The surface this binder covered was a patch of short helices and loops, where prolines and a cysteine lay among charged side chains. It belonged to an aminoglycoside phosphotransferase domain-containing protein from Rickenella mellea. Everything you will hear about binding came from computed structures and their computed assessment, with nothing measured.

The target: MTPWHPKVVGRFGTVPDNPRERDFYGPFNKLLHDPSLFSVDSDFAVALQRPHPNINQVGSSPSFVVTHGTKPVFVLQINDPRRICDPSARRNADLRMRTVIQDLIPSCPLPTLDGVCTFGTKLCFYRVDQQTITLPFVVEGDRDEEAISSPLEHWICDVLERKGADQLNSVVRQIKETCEGIPW

The 65-residue starting binder: DFTPEVALKALKEARARNAGKSIIEQMEKAIARIEKQQAKANPDKDEIGEALYYVYKGKEKAERQ

A model of the two together, with the target as the first chain:
Amino acid sequence: MTPWHPKVVGRFGTVPDNPRERDFYGPFNKLLHDPSLFSVDSDFAVALQRPHPNINQVGSSPSFVVTHGTKPVFVLQINDPRRICDPSARRNADLRMRTVIQDLIPSCPLPTLDGVCTFGTKLCFYRVDQQTITLPFVVEGDRDEEAISSPLEHWICDVLERKGADQLNSVVRQIKETCEGIPW
Amino acid sequence: DFTPEVALKALKEARARNAGKSIIEQMEKAIARIEKQQAKANPDKDEIGEALYYVYKGKEKAERQ
Repeated sequence: MTPWHPKVVGRFGTVPDNPRERDFYGPFNKLLHDPSLFSVDSDFAVALQRPHPNINQVGSSPSFVVTHGTKPVFVLQINDPRRICDPSARRNADLRMRTVIQDLIPSCPLPTLDGVCTFGTKLCFYRVDQQTITLPFVVEGDRDEEAISSPLEHWICDVLERKGADQLNSVVRQIKETCEGIPW
Repeated sequence: DFTPEVALKALKEARARNAGKSIIEQMEKAIARIEKQQAKANPDKDEIGEALYYVYKGKEKAERQ
């Protein structure tokens, strides 16, 4: 079904029934190095970075940042899988992703910087244009104080299912194609 | 959104699909956790959110079965 190497899929299968955020760092690290994504023999590097280097910030999660040379080209952020049904957790994850992208986009050589937020295997995709500065704000929708930002419907793609895998592969393929056109 | 009301509907749908016994038991246990919190004067929202996650996972397992 998915294009992922069987050992990538198998690594996601090792996640326990009561998973935590930390249970997904290994599987996603392995996934990002899949031959169809940022293969180990490519010019891309995968690093786990804190976008705000505040070592006293409890609970702040690092992001996977993919670089070509030293330039960021993709971001993946892992959240606690058990919080996906909590609107405040989704709102916080959305804000963190937008903040990370805003911190990195000045260094990005591409016309857009793509990111993926995860709760477990569930994905939410982001793309921010270099020409249009996207300010941090609630996701488009009802603006009353009870409106839900980052609704659960944004998180329906699953990395282990065809739709989510194809979308992730498509995003990464576009990044690789654009990078081939850049004089490094 | 995946609310307690939506979670109850998810259990009904999983039963209608003849989902496996372990899937149904997981969802029922999680719903019991939600109902226990809802009966309290000060429900623990984190406990409800976690329990909702397990109903949501049961729903997905039933759909893939």

The binder met the target mainly through its third helix, along with its N-terminal loop. Each trial made one or more swaps in the reference, meaning the best design up to that point.

## Trial 1

Against the target, D1N+E60N made for a far worse predicted binder. In the reference, the binder's Asp1 formed a salt bridge with the target's Arg90, and its Glu60 did the same with Lys122. Asparagine carries no charge to sustain either pairing, but the variant could not be placed reliably, and the two swaps' effects could not be separated.

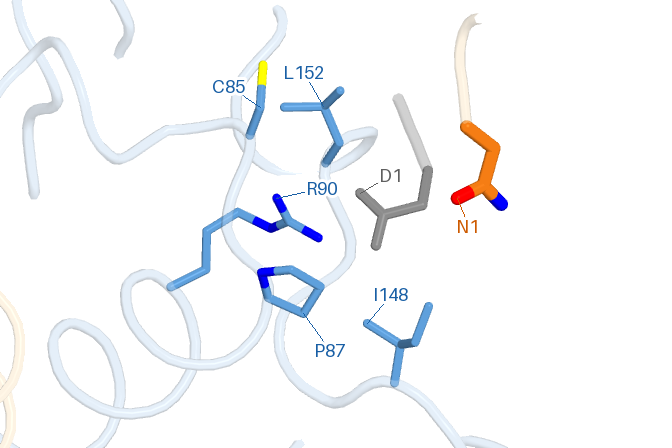
D1N overlaid on the reference pose near the target's Pro87, Arg90 and Leu152, with the old side chain gray, the new one orange and target residues blue. Throughout, dashed lines are the polar contacts of just the one model drawn; the text goes by what most predictions agree on, which may be fewer bonds.

## Trial 2

Given F2Y+Y56D, predicted binding dropped sharply. The binder's Phe2 and Tyr56 had both rested against the target's Cys85. One gained a hydroxyl and the other became a small acid, which may have spoiled a nonpolar contact, though no trustworthy pose emerged to check.

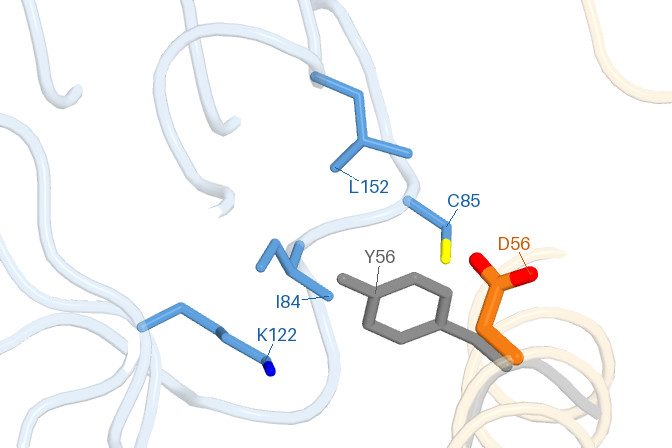
Y56D overlaid on the reference pose near the target's Ile84, Cys85 and Leu152.

## Trial 3

In the D1N variant, the modelled association was weaker than in the reference. The binder's Asn1 hydrogen-bonded to the target's Arg90 and made a backbone hydrogen bond with Glu153, while Phe2 reached the target's Leu152. These apparently did not repay the lost Arg90 salt bridge, and the binder's Arg64 also lost its bridge to Asp158.

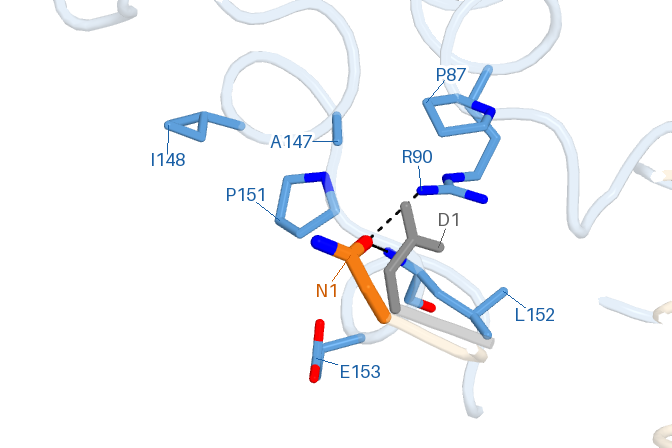
D1N beside the target's Arg90, Leu152 and Glu153.

## Trial 4

The predicted effect of Y56Q on binding was a large reduction. The ring of the binder's Tyr56 had covered the target's Cys85, and with glutamine there, no dependable pose was found. A flexible polar chain was probably a poor substitute for that broad face.

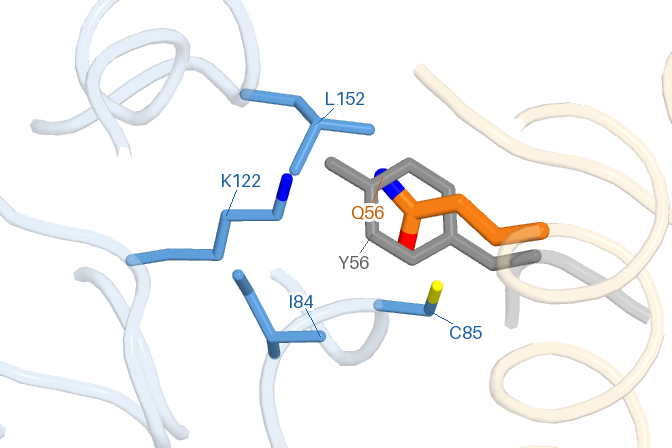
Y56Q near the target's Ile84, Cys85 and Leu152.

## Trial 5

F2L+G49A made for a much poorer binder in the prediction. The binder's Leu2 still touched the target's Cys85, as Phe2 had. In the third helix, Gly49 had only grazed Arg82, Arg83 and Cys85, whereas alanine leaned on Asp86. The binder's Asp1 also gained a hydrogen bond to the target's Leu152 backbone. These contacts did not explain the loss.

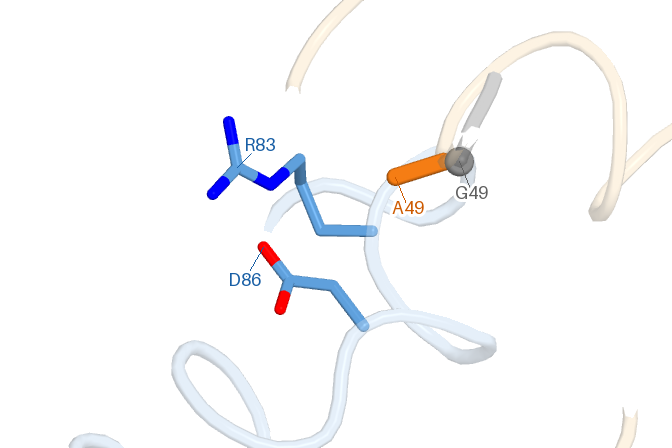
G49A beside the target's Arg83 and Asp86.

## Trial 6

With R64Q, computed binding fell. Near the end of the third helix, the binder's Arg64 had formed salt bridges with the target's Asp158 and Glu161, despite the nearby positive Lys122. Glutamine merely brushed Glu161, suggesting that the attraction had outweighed the repulsion.

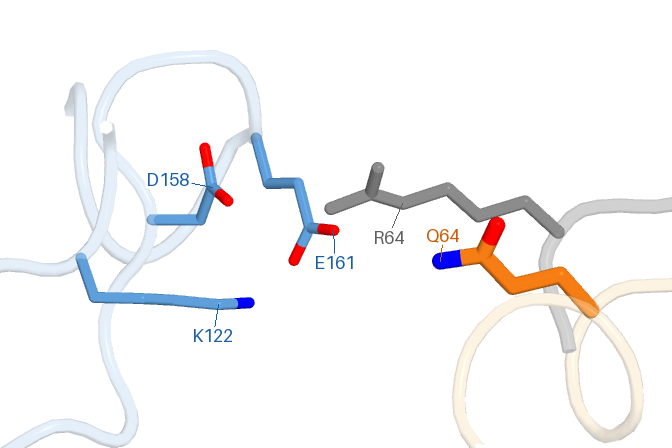
R64Q near the target's Lys122, Asp158 and Glu161.

## Trial 7

The R64F variant was predicted to hold the target more weakly than the reference. Phenylalanine gave up the same salt bridges and found no lasting contact. This charged corner of the target seemed to have little use for a nonpolar ring.

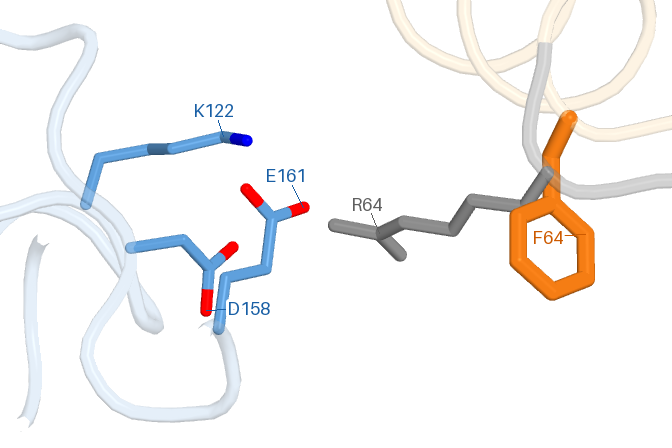
R64F near the target's Lys122, Asp158 and Glu161.

## Trial 8

The modelled effect of K45R+Y53K was a steep reduction in binding. The binder's Lys45 had no steady contact, whereas Tyr53 lay against the target's Pro19, Pro81 and Arg82. Trading that ring for a positive charge beside an arginine was the likelier cause, but the swaps came together and gave no reliable pose.

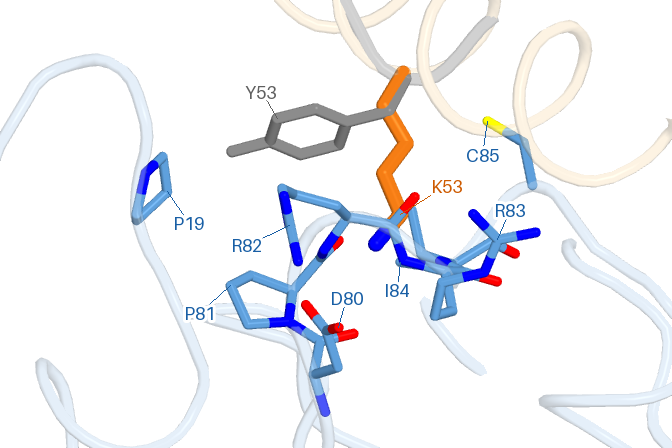
Y53K overlaid on the reference pose near the target's Pro19, Pro81 and Arg82.

## Trial 9

E50K made for a far worse predicted binder. The binder's Glu50 had formed a salt bridge with the target's Arg82, while lysine put a positive charge beside both Arg82 and Arg83. Repulsion was a plausible cause. One helical turn away, the binder's Asp46 also lost its backbone hydrogen bond with Arg83.

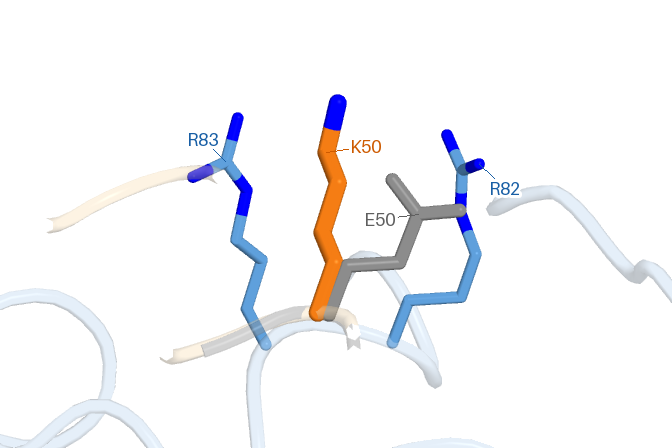
E50K beside the target's Arg82 and Arg83.

## Trial 10

Given E50H, modelled binding dropped steeply. Histidine lay against the target's Arg82 without a salt bridge, and the backbone hydrogen bond between the binder's Asp46 and Arg83 again disappeared. Histidine is usually neutral, so repulsion alone was unlikely to explain both results.

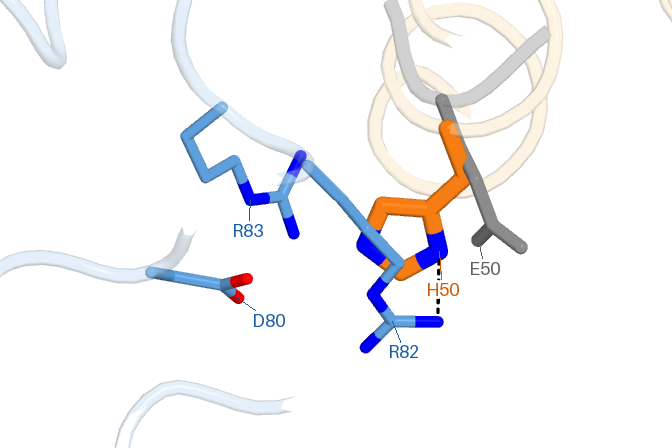
E50H near the target's Asp80, Arg82 and Arg83.

## Trial 11

In the D46P variant, the predicted association was far weaker than in the reference. The binder's Asp46 had held the target's Arg83 by a salt bridge and a backbone hydrogen bond, although it sat near the like-charged Asp86. Proline removes the charge and constrains the backbone, and either could have mattered. No credible pose remained.

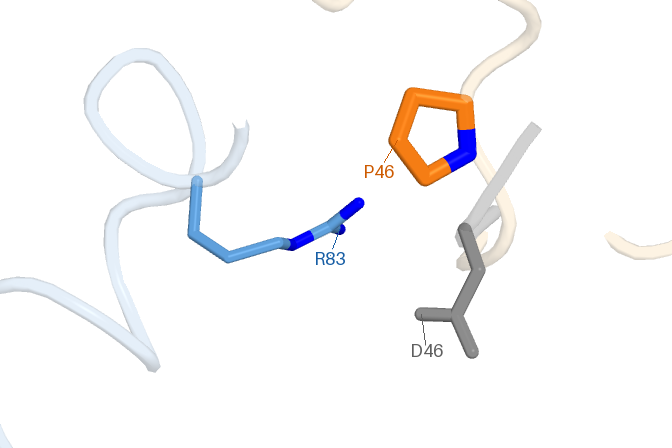
D46P overlaid on the reference pose beside the target's Arg83.

## Trial 12

The computed effect of Y54T+R64I was a large loss of binding. The binder's Tyr54 had rested on the target's Asn18 and hydrogen-bonded to it, a reach threonine probably lacked, while isoleucine could not keep Arg64's salt bridges. The pose was uncertain, and neither swap was isolated.

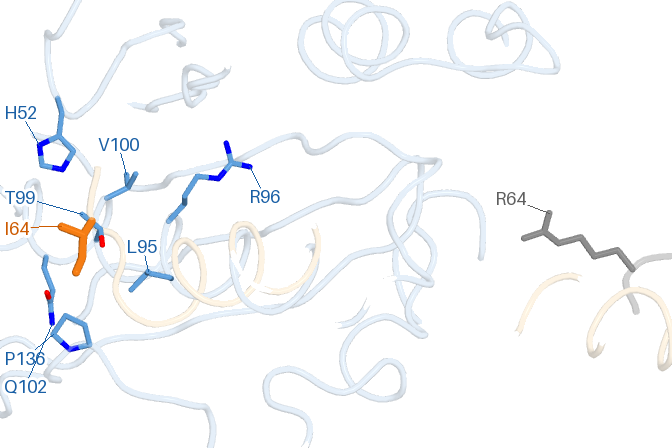
R64I overlaid on the reference pose, drawn with target residues including Leu95, Arg96 and Thr99.

## Trial 13

E50I made for an essentially unchanged predicted binder and was not kept. Isoleucine gave up the salt bridge to the target's Arg82 but nestled against Arg82 and Arg83, whose long side chains offer nonpolar surface. So packing could apparently stand in for charge. Unlike lysine and histidine, it also preserved the backbone hydrogen bond of the binder's Asp46, which may have been the deciding difference.

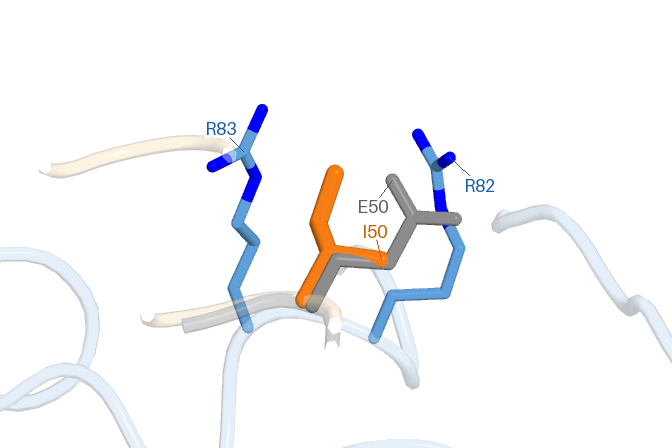
E50I beside the target's Arg82 and Arg83.

## Trial 14

Given Y53F+R64K, predicted binding rose, and this became the reference. The binder's Phe53 kept tyrosine's contacts with the target's Pro19, Pro81 and Arg82, so the hydroxyl looked dispensable. Lys64 retained the salt bridge to Glu161, though not to Asp158. The contacts left the gain unexplained, and neither swap could take the credit alone.

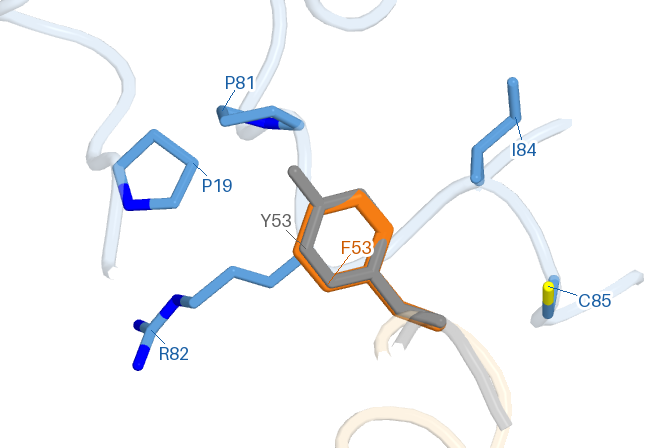
Y53F beside the target's Pro19, Pro81 and Arg82.

## Trial 15

In the G49Y variant, the modelled association was stronger than in the reference, and the swap was carried forward. Where the binder's glycine had scarcely reached the target, tyrosine spread across Cys85, Asp86 and Pro87. Its ring probably filled unused space, enough to outweigh a new approach of the binder's Glu60 to the like-charged Asp158 of the target.

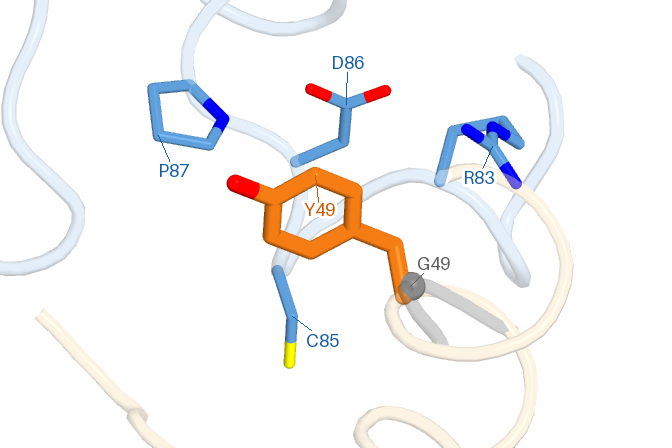
G49Y beside the target's Cys85, Asp86 and Pro87.

## Trial 16

The predicted effect of K57R was an improvement, and it joined the reference. The binder's Lys57 had hydrogen-bonded to the backbone of the target's Asp17. Arginine kept that bond and added a salt bridge to the same residue, presumably because its broad guanidinium group could serve both backbone and carboxylate.

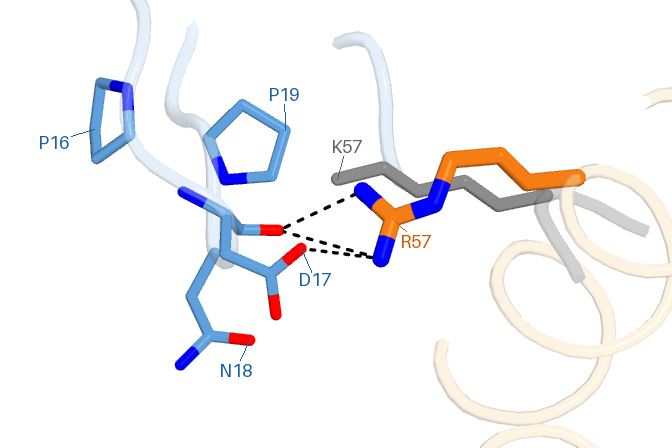
R57, from the K57R swap, beside the target's Asp17, Asn18 and Pro19.

## Trial 17

Y49L made for a much worse binder in the model. Leucine touched the target's Asp86 but lost tyrosine's contacts with Cys85 and Pro87. The binder's Tyr56 gained contact with Ile84, without rescuing the result. Alanine at position 49 had likewise reached only Asp86, so the ring's wide coverage seemed to matter more than nonpolar character alone.

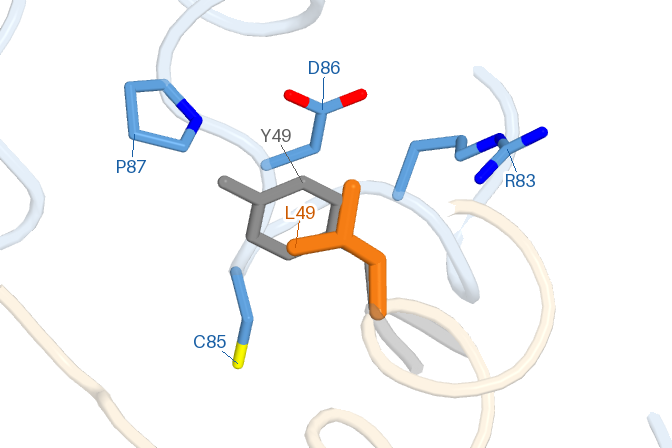
Y49L near the target's Cys85, Asp86 and Pro87.

## Trial 18

Given E60Q, predicted binding stayed about level, and the reference stood. The binder's Glu60 salt bridge with the target's Lys122 dwindled to a glancing contact, while Tyr56 again met Ile84. That bridge was perhaps worth little with the acidic Asp158 nearby, or the new packing made up for it.

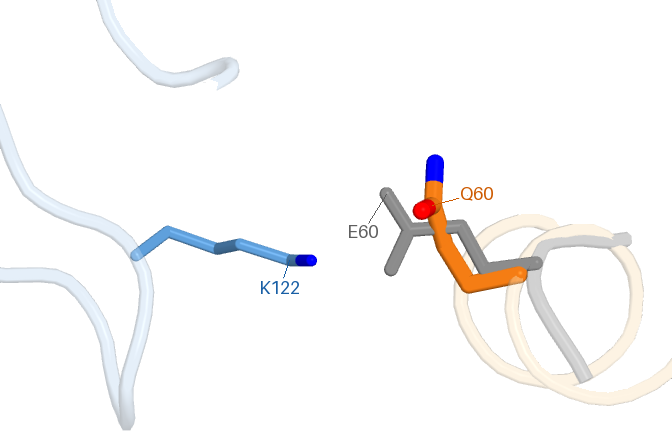
E60Q beside the target's Lys122.

## What the target wanted

The best design carried G49Y+Y53F+K57R+R64K, with a confidently modelled interface and far better predicted binding than the start.

Its sequence: DFTPEVALKALKEARARNAGKSIIEQMEKAIARIEKQQAKANPDKDEIYEALFYVYRGKEKAEKQ

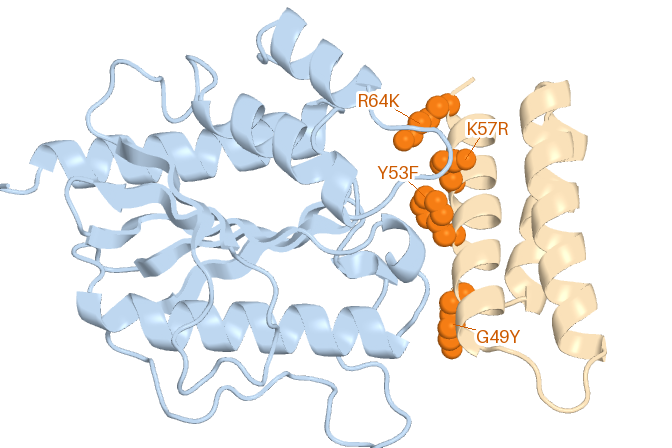
The whole final complex, with the target pale blue, the binder pale orange and side chains that differ from the start as orange spheres.

The predictions favored an aromatic face on the binder's third helix: Tyr49 across the target's Cys85 to Pro87, Phe53 against Pro19 and Pro81, and Tyr56 on Cys85 and Leu152. The binder's Phe2 and Leu52 also lay on Cys85, and its Tyr54 on Asn18, though none of those three was tested alone.

Around that face, they favored complementary charges: the binder's Asp1 and Asp46 for the target's Arg90 and Arg83, Arg57 for Asp17, and a positive residue at 64 for Glu161. Binder position 50 accepted glutamate or isoleucine, and position 60 glutamate or glutamine.

They disfavored leucine in place of the binder's Tyr49, a polar replacement for the ring at 56, proline at 46, lysine or histidine at 50, and removing the charge at 1 or 64.